# Mutating a nanobody against a bacterial heavy metal transporter

The target, a heavy metal transporter from an Actinomycetes bacterium (possibly a single domain): MNTTTSFAIIGMTCGHCVSVVTRALTDLPGFVSVDVELVPGGPSPITLISQEPVASADFAKLIETLIDQEGYEVAWS

The starting nanobody: QVQLVESGGGLVQAGDSLRLSCAASGRTSRTLTMAWFRQAPGKEREFVAAIILIIERPYYADSVRGRFTISKDNAKNTVNLRMNSLKSEDTAIYYCAAFSGVGLSKIQDPRNVDYWGQGTQVTVSS

Predicted starting complex, target first:
Amino acid sequence: MNTTTSFAIIGMTCGHCVSVVTRALTDLPGFVSVDVELVPGGPSPITLISQEPVASADFAKLIETLIDQEGYEVAWS
Amino acid sequence: QVQLVESGGGLVQAGDSLRLSCAASGRTSRTLTMAWFRQAPGKEREFVAAIILIIERPYYADSVRGRFTISKDNAKNTVNLRMNSLKSEDTAIYYCAAFSGVGLSKIQDPRNVDYWGQGTQVTVSS
């Protein structure tokens, strides 16, 4: 069963940023797909689909860790 | 520049328990996962257990599930492997491994290991 996780990333300004973020997110346990809608200068919406049965709080920690390591910030709704 | 030092290996009898420890030192800020692999004589290194450090989520090979427990000691920057109900087929050199990633297929593949420990021998006699 697939799980959809929605959030935004602050600090992306170009296509290279999208590639870096996308590559980082593919490392998540149970990764299936990611869609990034680049909004330069603002929160860029992310839709992530995964199958890993990890608690939502733990999954959020992993997302934040992977994104922070690349120099960006996660924004949760 | 991460150093991994294993301890706790030895000679035991079938049915016994052992606890392995792996101490990590150096620039550990990019280490996200630690794992144990083992190599029996004449075989390739195989995955035993891993733990994603920040969420403390363990994963196990099928052959050890229910008998081995991997855990993290936050105060000592160490990862432990408690091995219960040991069998002769558990005889191997056990290696601590460190990864910069968290992907399940990557952390079960010895080719993706960033740093290895020196290994500690576990011998299980009948």

The site comprised target helices and neighboring loops. The nanobody's CDR1 loop rested on target Gln69, CDR2 met Glu52, Asp58, Lys61 and Leu62, and CDR3 touched Pro29 and hydrogen-bonded to Asp27. All structures and outcomes here came from computational prediction, not from experiment.

Numbering is sequential along each chain and follows no antibody scheme. Mutations always refer to the nanobody. Each variant was built on and compared with the reference, the best design up to that point, and its mutations were kept only where stated.

## 1. Leu32Tyr + Tyr59His + Gly103Arg + Lys106Ala

Leu32 in CDR1 lay against target Gln69, and Tyr59 in CDR2 grazed target Pro29, Glu52 and Val54. In CDR3, the Gly103 backbone hydrogen-bonded to target Asp27, which Lys106 just reached. The variant gave a large predicted loss. It had no reliable modelled placement, and no single mutation could be blamed.

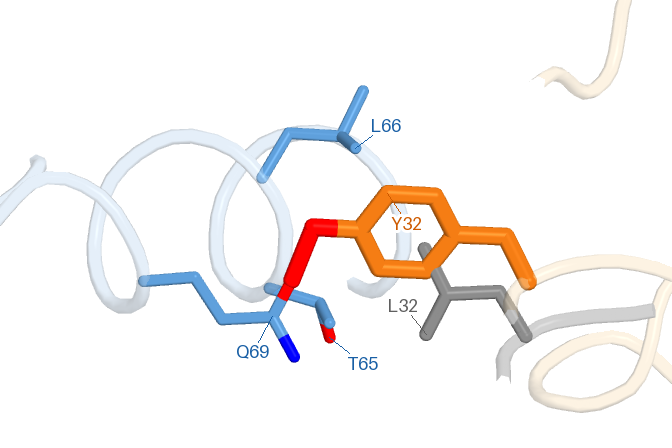
Leu32Tyr is shown with the old side chain gray, the new one orange, and target Thr65, Leu66 and Gln69 blue. Dashes in these pictures mark polar contacts in a single prediction; some don't hold up in repeat predictions, and the text doesn't count them.

## 2. Ile54Asp

Ile54 in CDR2 made light contact with target Lys61, Leu62 and Thr65. The calculation strongly disfavored aspartate and left the binding geometry uncertain. Despite the nearby lysine, a carboxylate may have been costly to strip of water on this partly nonpolar helix face.

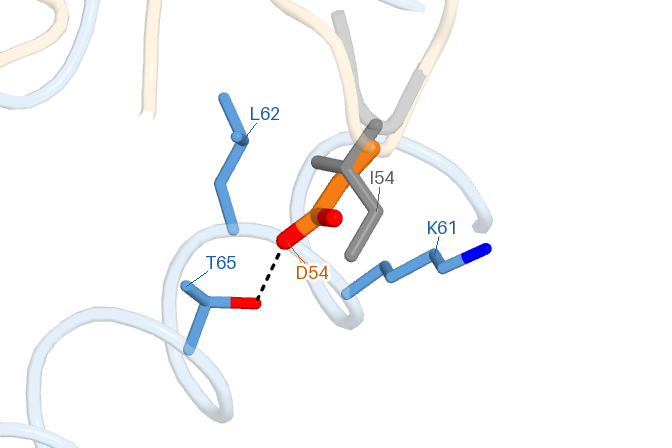
Ile54Asp is shown beside target Lys61, Leu62 and Thr65.

## 3. Ile52Thr + Ile55Tyr

In CDR2, Ile52 brushed target Pro29 and Leu62, while Ile55 nestled against target Asp58, Lys61 and Leu62. A large predicted loss followed, with no dependable complex. Threonine may have removed useful nonpolar surface, or tyrosine may have crowded the helix.

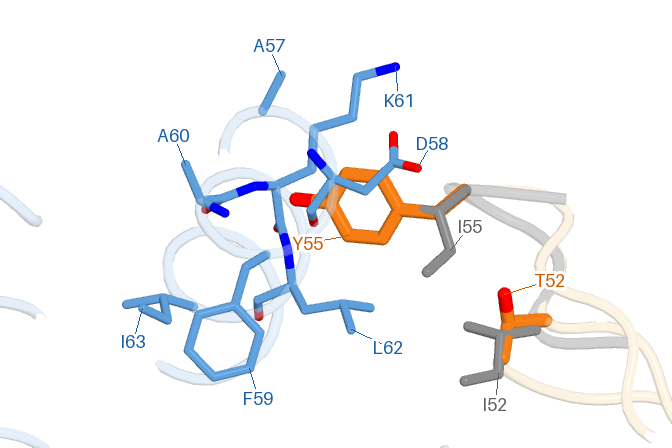
Ile52Thr + Ile55Tyr is laid onto the earlier pose, near target Asp58, Lys61 and Leu62.

## 4. Ile54Thr + Gly103Glu

Ile54 skimmed the target helix around Lys61, and Gly103 held target Asp27 through its backbone. The pair was disfavored by the calculation and could not be placed with confidence. Added polarity at 54 and repulsion between glutamate and Asp27 were both plausible causes.

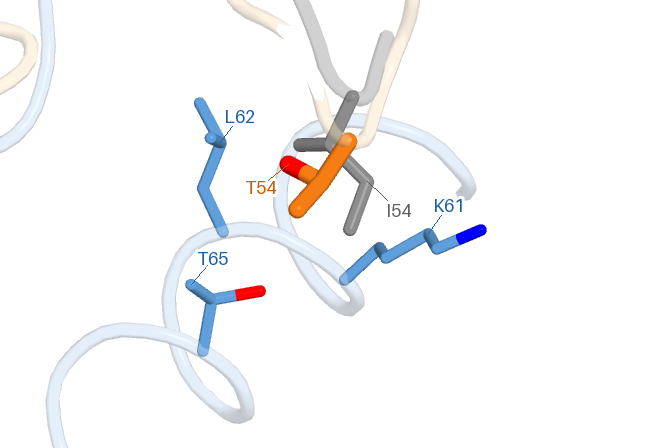
Ile54Thr appears with target Lys61, Leu62 and Thr65.

## 5. Ile52Phe

Ile52 sat at the edge of contact with target Pro29 and Leu62. Phenylalanine produced a large predicted loss. No trustworthy arrangement emerged, but the rigid ring may have crowded the interface or disturbed the nanobody's own loops.

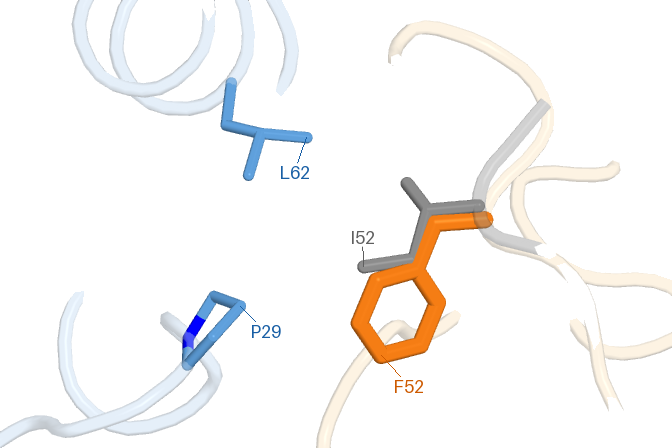
Ile52Phe is shown near target Pro29 and Leu62.

## 6. Arg57Met

Arg57 in CDR2 formed a salt bridge with target Glu52. With methionine the prediction was essentially unchanged, and the reference stood. Met57 leaned on target Val54 instead, suggesting that nonpolar contact could substitute for the charge pair.

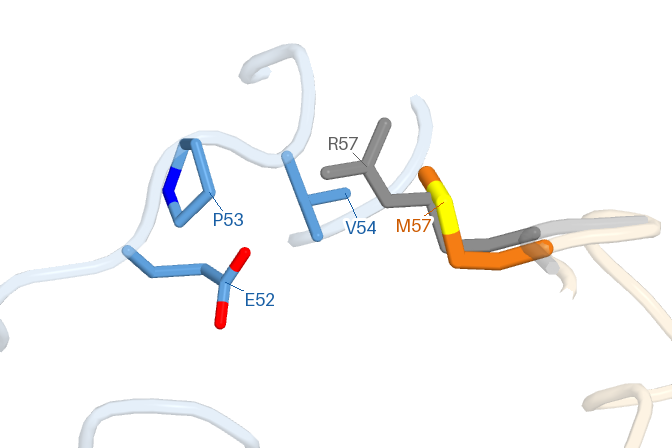
Arg57Met appears with target Glu52, Pro53 and Val54.

## 7. Tyr59Pro + Gly103Thr

Tyr59 lightly touched target Pro29, Glu52 and Val54, and Gly103 hydrogen-bonded to target Asp27. This combination was heavily disfavored by the calculation, and its orientation was unresolved. Proline, which lacks an amide hydrogen, could have disrupted the strand, or branched threonine could have strained CDR3.

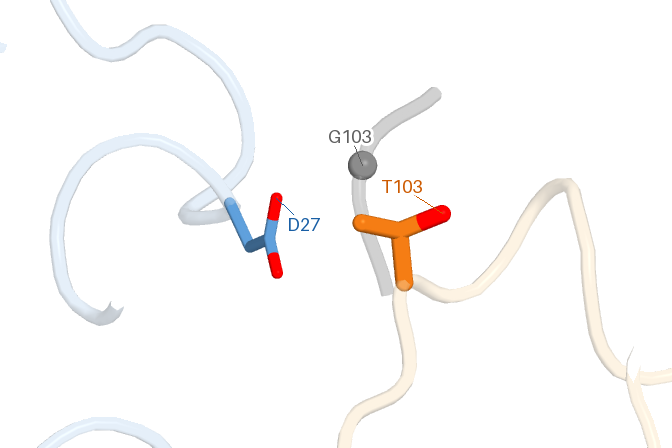
Gly103Thr is shown beside target Asp27.

## 8. Ile54Val + Gly101Arg

Ile54 had only glancing contact with target Lys61, Leu62 and Thr65, as did Gly101 in CDR3 with target Asp27. The result was a predicted gain, and this variant became the reference.

Nanobody Val54 now rested on target Lys61, and Arg101 on Asp27. Elsewhere, nanobody Arg30 gained a hydrogen bond to the target Gln69 backbone, while Arg57 lost its salt bridge. Valine may have fitted the helix better, and arginine may have complemented the acidic Asp27, but their contributions were not separated here.

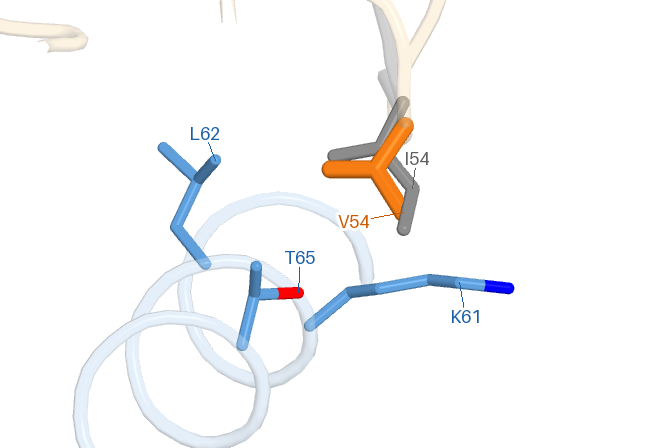
Ile54Val is shown against target Lys61, Leu62 and Thr65.

## 9. Leu32Phe + Gly103Lys

Leu32 contacted target Gln69, and Gly103 made backbone hydrogen bonds to target Asp27. Replacing both brought a large predicted loss.

Phe32 additionally reached target Thr65 and Leu66, and Lys103 kept the backbone bonds while lying against Asp27. Nanobody Arg30, however, lost its bond to Gln69. The added bulk may have displaced CDR1, although the contacts did not explain so large an effect.

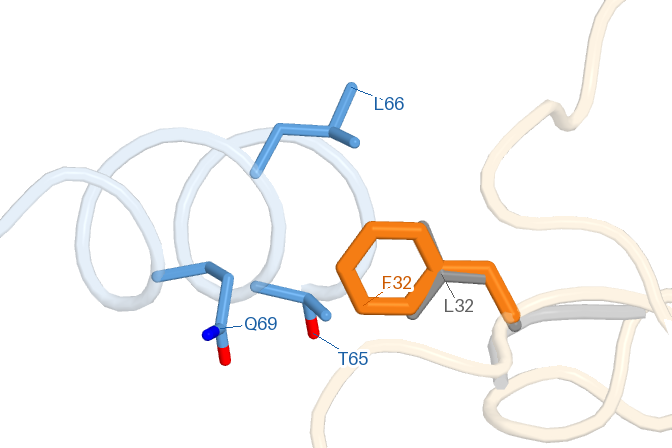
Leu32Phe appears with target Thr65, Leu66 and Gln69.

## 10. Val102Phe

Val102 in CDR3 lay against target Asp27 and hydrogen-bonded to it through the backbone. The calculation was about neutral toward phenylalanine, so valine stayed.

The ring kept those contacts and extended to target Pro29, Leu62, Thr65 and Leu66. Nanobody Arg57 regained its salt bridge, but nanobody Val54 lost its packing against target Lys61. These changes may have offset one another.

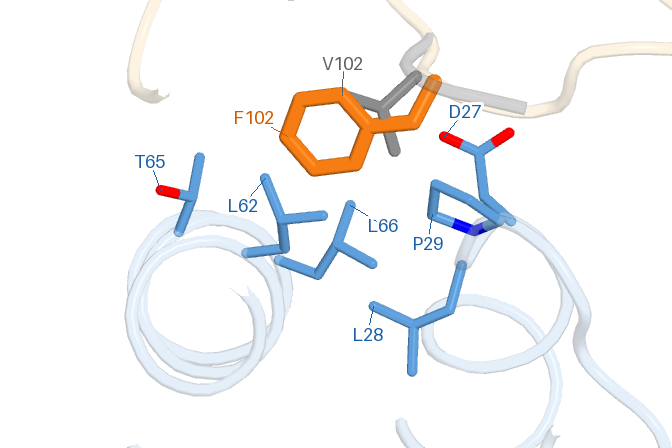
Val102Phe is shown among target Asp27, Pro29, Leu62, Thr65 and Leu66.

## 11. Arg57Phe + Phe99Leu + Gly103Ser + Lys106Ala

In the reference, Arg57 only grazed target Val54, and Phe99 in CDR3 had no consistent target contact. Gly103 bonded to target Asp27, with Lys106 at that residue's fringe. The calculation favored this variant, and all four mutations entered the reference.

Phe57 settled against target Pro53 and Val54, while Ser103 retained the backbone bonds and added a side-chain hydrogen bond to Asp27. Leu99 and Ala106 made no new contacts, and nanobody Arg30 lost its bond to target Gln69. Aromatic packing and the extra hydrogen bond were likely contributors, though neither was isolated.

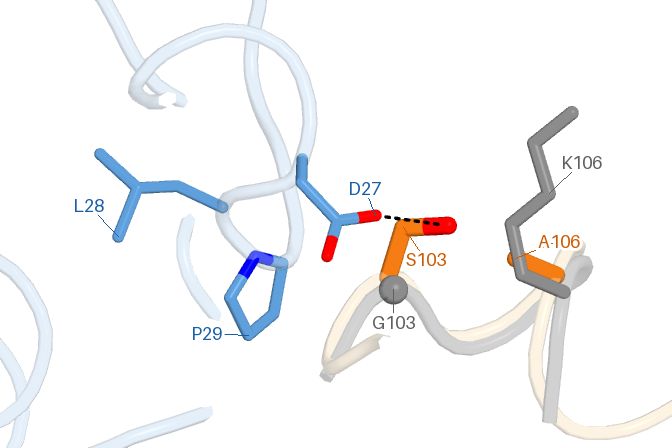
Gly103Ser + Lys106Ala is shown near target Asp27, Leu28 and Pro29.

## 12. Ser103Asn

Ser103 engaged target Asp27 through both backbone and hydroxyl. Asparagine yielded a predicted gain and was carried into the reference. It kept the backbone-to-backbone bond and the packing but gave up the other hydrogen bonds, so the contacts did not account for the improvement.

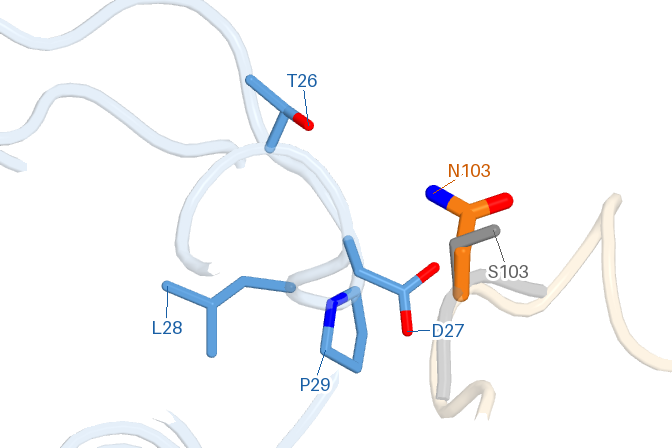
Ser103Asn appears with target Thr26, Asp27, Leu28 and Pro29.

## 13. Ser29Gln + Arg30Tyr

In the reference's CDR1, Ser29 made a backbone hydrogen bond to target Gln69, and Arg30 now formed a salt bridge with target Glu70. The predicted loss was large. Neither new residue held steady contact, and the nanobody shifted on the target, suggesting that CDR1 had helped fix its orientation.

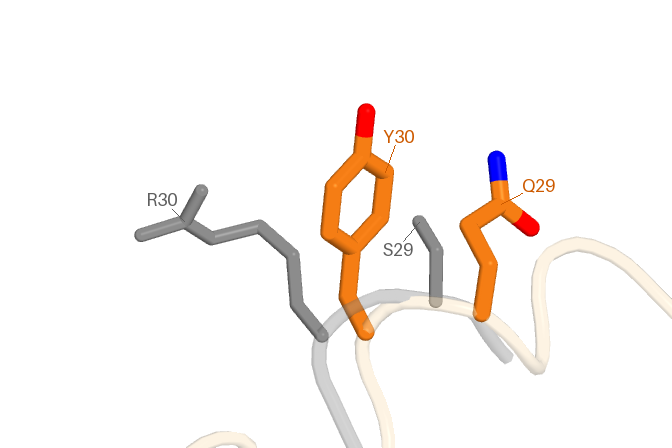
Ser29Gln + Arg30Tyr is shown with the old binder laid onto the new pose and no target residue close enough to draw.

## 14. Arg30Tyr

Arg30, the partner of target Glu70, was mutated with Ser29 left intact. This was strongly disfavored by the calculation. Tyr30 found no lasting target contact, which pointed to the lost charge pair as the likely cause.

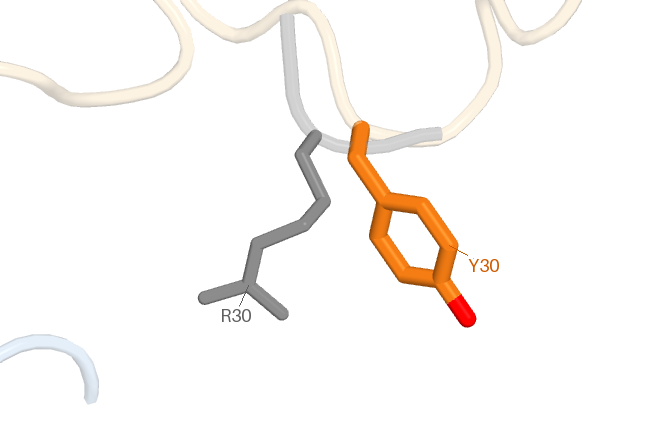
Arg30Tyr is shown with the old binder overlaid on the new pose and no target residue within drawing range.

## 15. Ile55Met + Ala106Lys

Ile55 sat against target Asp58, Lys61 and Leu62, whereas Ala106 scarcely met target Asp27. The variant suffered a large predicted loss and lacked a credible docked structure. Flexible methionine may have fitted the helix less well than isoleucine, but the restored lysine could also have contributed.

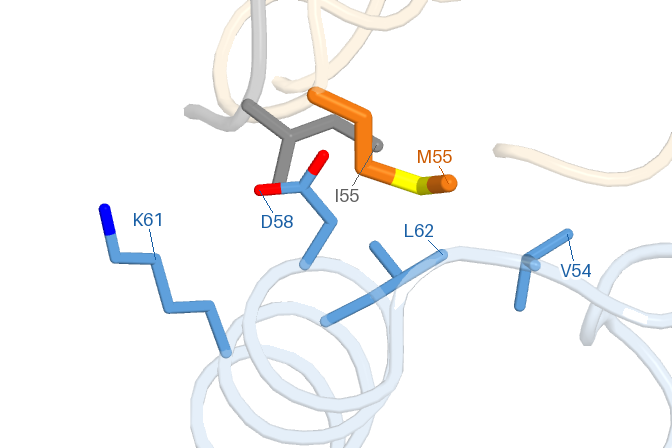
Ile55Met appears with target Val54, Asp58, Lys61 and Leu62.

## 16. Arg101Thr

Arg101 lay along target Asp27 and, in this reference, formed a salt bridge with it. Threonine was disfavored by the calculation. It offered Asp27 only a hydrogen bond, and the bridge from nanobody Arg30 to target Glu70 also disappeared. A long, positive side chain apparently suited this position better.

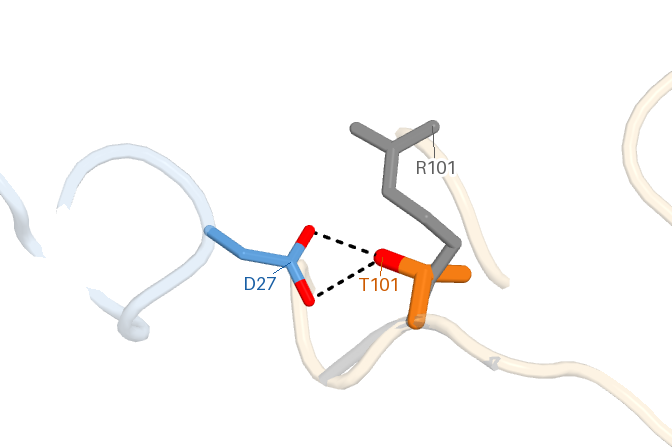
Arg101Thr is shown beside target Asp27.

## 17. Val54Ala

Nanobody Val54 rested on target Lys61. Shortening it to alanine led to a predicted loss. Ala54 merely brushed Lys61 and Thr65, and although nanobody Phe57 gained packing against target Pro53, Arg30 lost its salt bridge. A methyl group was probably too small to seat CDR2 on the helix.

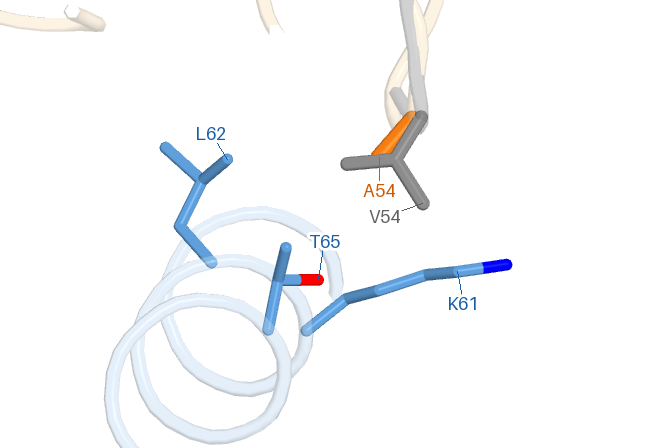
Val54Ala appears with target Lys61, Leu62 and Thr65.

## What the target wants from a binder

The best design was variant 12: QVQLVESGGGLVQAGDSLRLSCAASGRTSRTLTMAWFRQAPGKEREFVAAIILVIEFPYYADSVRGRFTISKDNAKNTVNLRMNSLKSEDTAIYYCAALSRVNLSAIQDPRNVDYWGQGTQVTVSS

It carried Ile54Val + Arg57Phe + Phe99Leu + Gly101Arg + Gly103Asn + Lys106Ala, with a confidently modelled interface and a large predicted gain over the start.

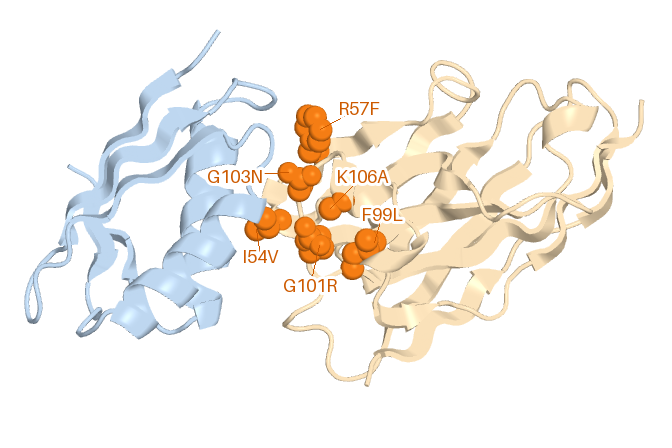
The final complex is shown with the target pale blue, the binder pale orange, and side chains that differ from the start as orange spheres.

The predictions favor a nonpolar CDR2 accompanied by two charge pairs: nanobody Arg30 with target Glu70, and Arg101 with target Asp27. In CDR2 they favor branched aliphatic residues, with Val54 and Ile55 against the target helix around Lys61 and Ile52 alongside. Position 57 accepts a hydrophobic side chain facing target Val54.

In CDR3, the favored design keeps backbone hydrogen bonds from positions 102 and 103 to target Asp27. Valine or phenylalanine serves at 102, and asparagine is preferred to serine at 103. Nanobody Ser29 and Leu32 against target Gln69, and Leu104 against target Pro53, complete the interface.

The predictions argue against phenylalanine at 52, aspartate or alanine at 54, and giving up either key arginine. Aromatics at 32, replacements at 55 or 59, and charged residues or threonine at 103 lost only in combinations, so those warnings are less certain. Additional contacts alone did not guarantee a predicted gain.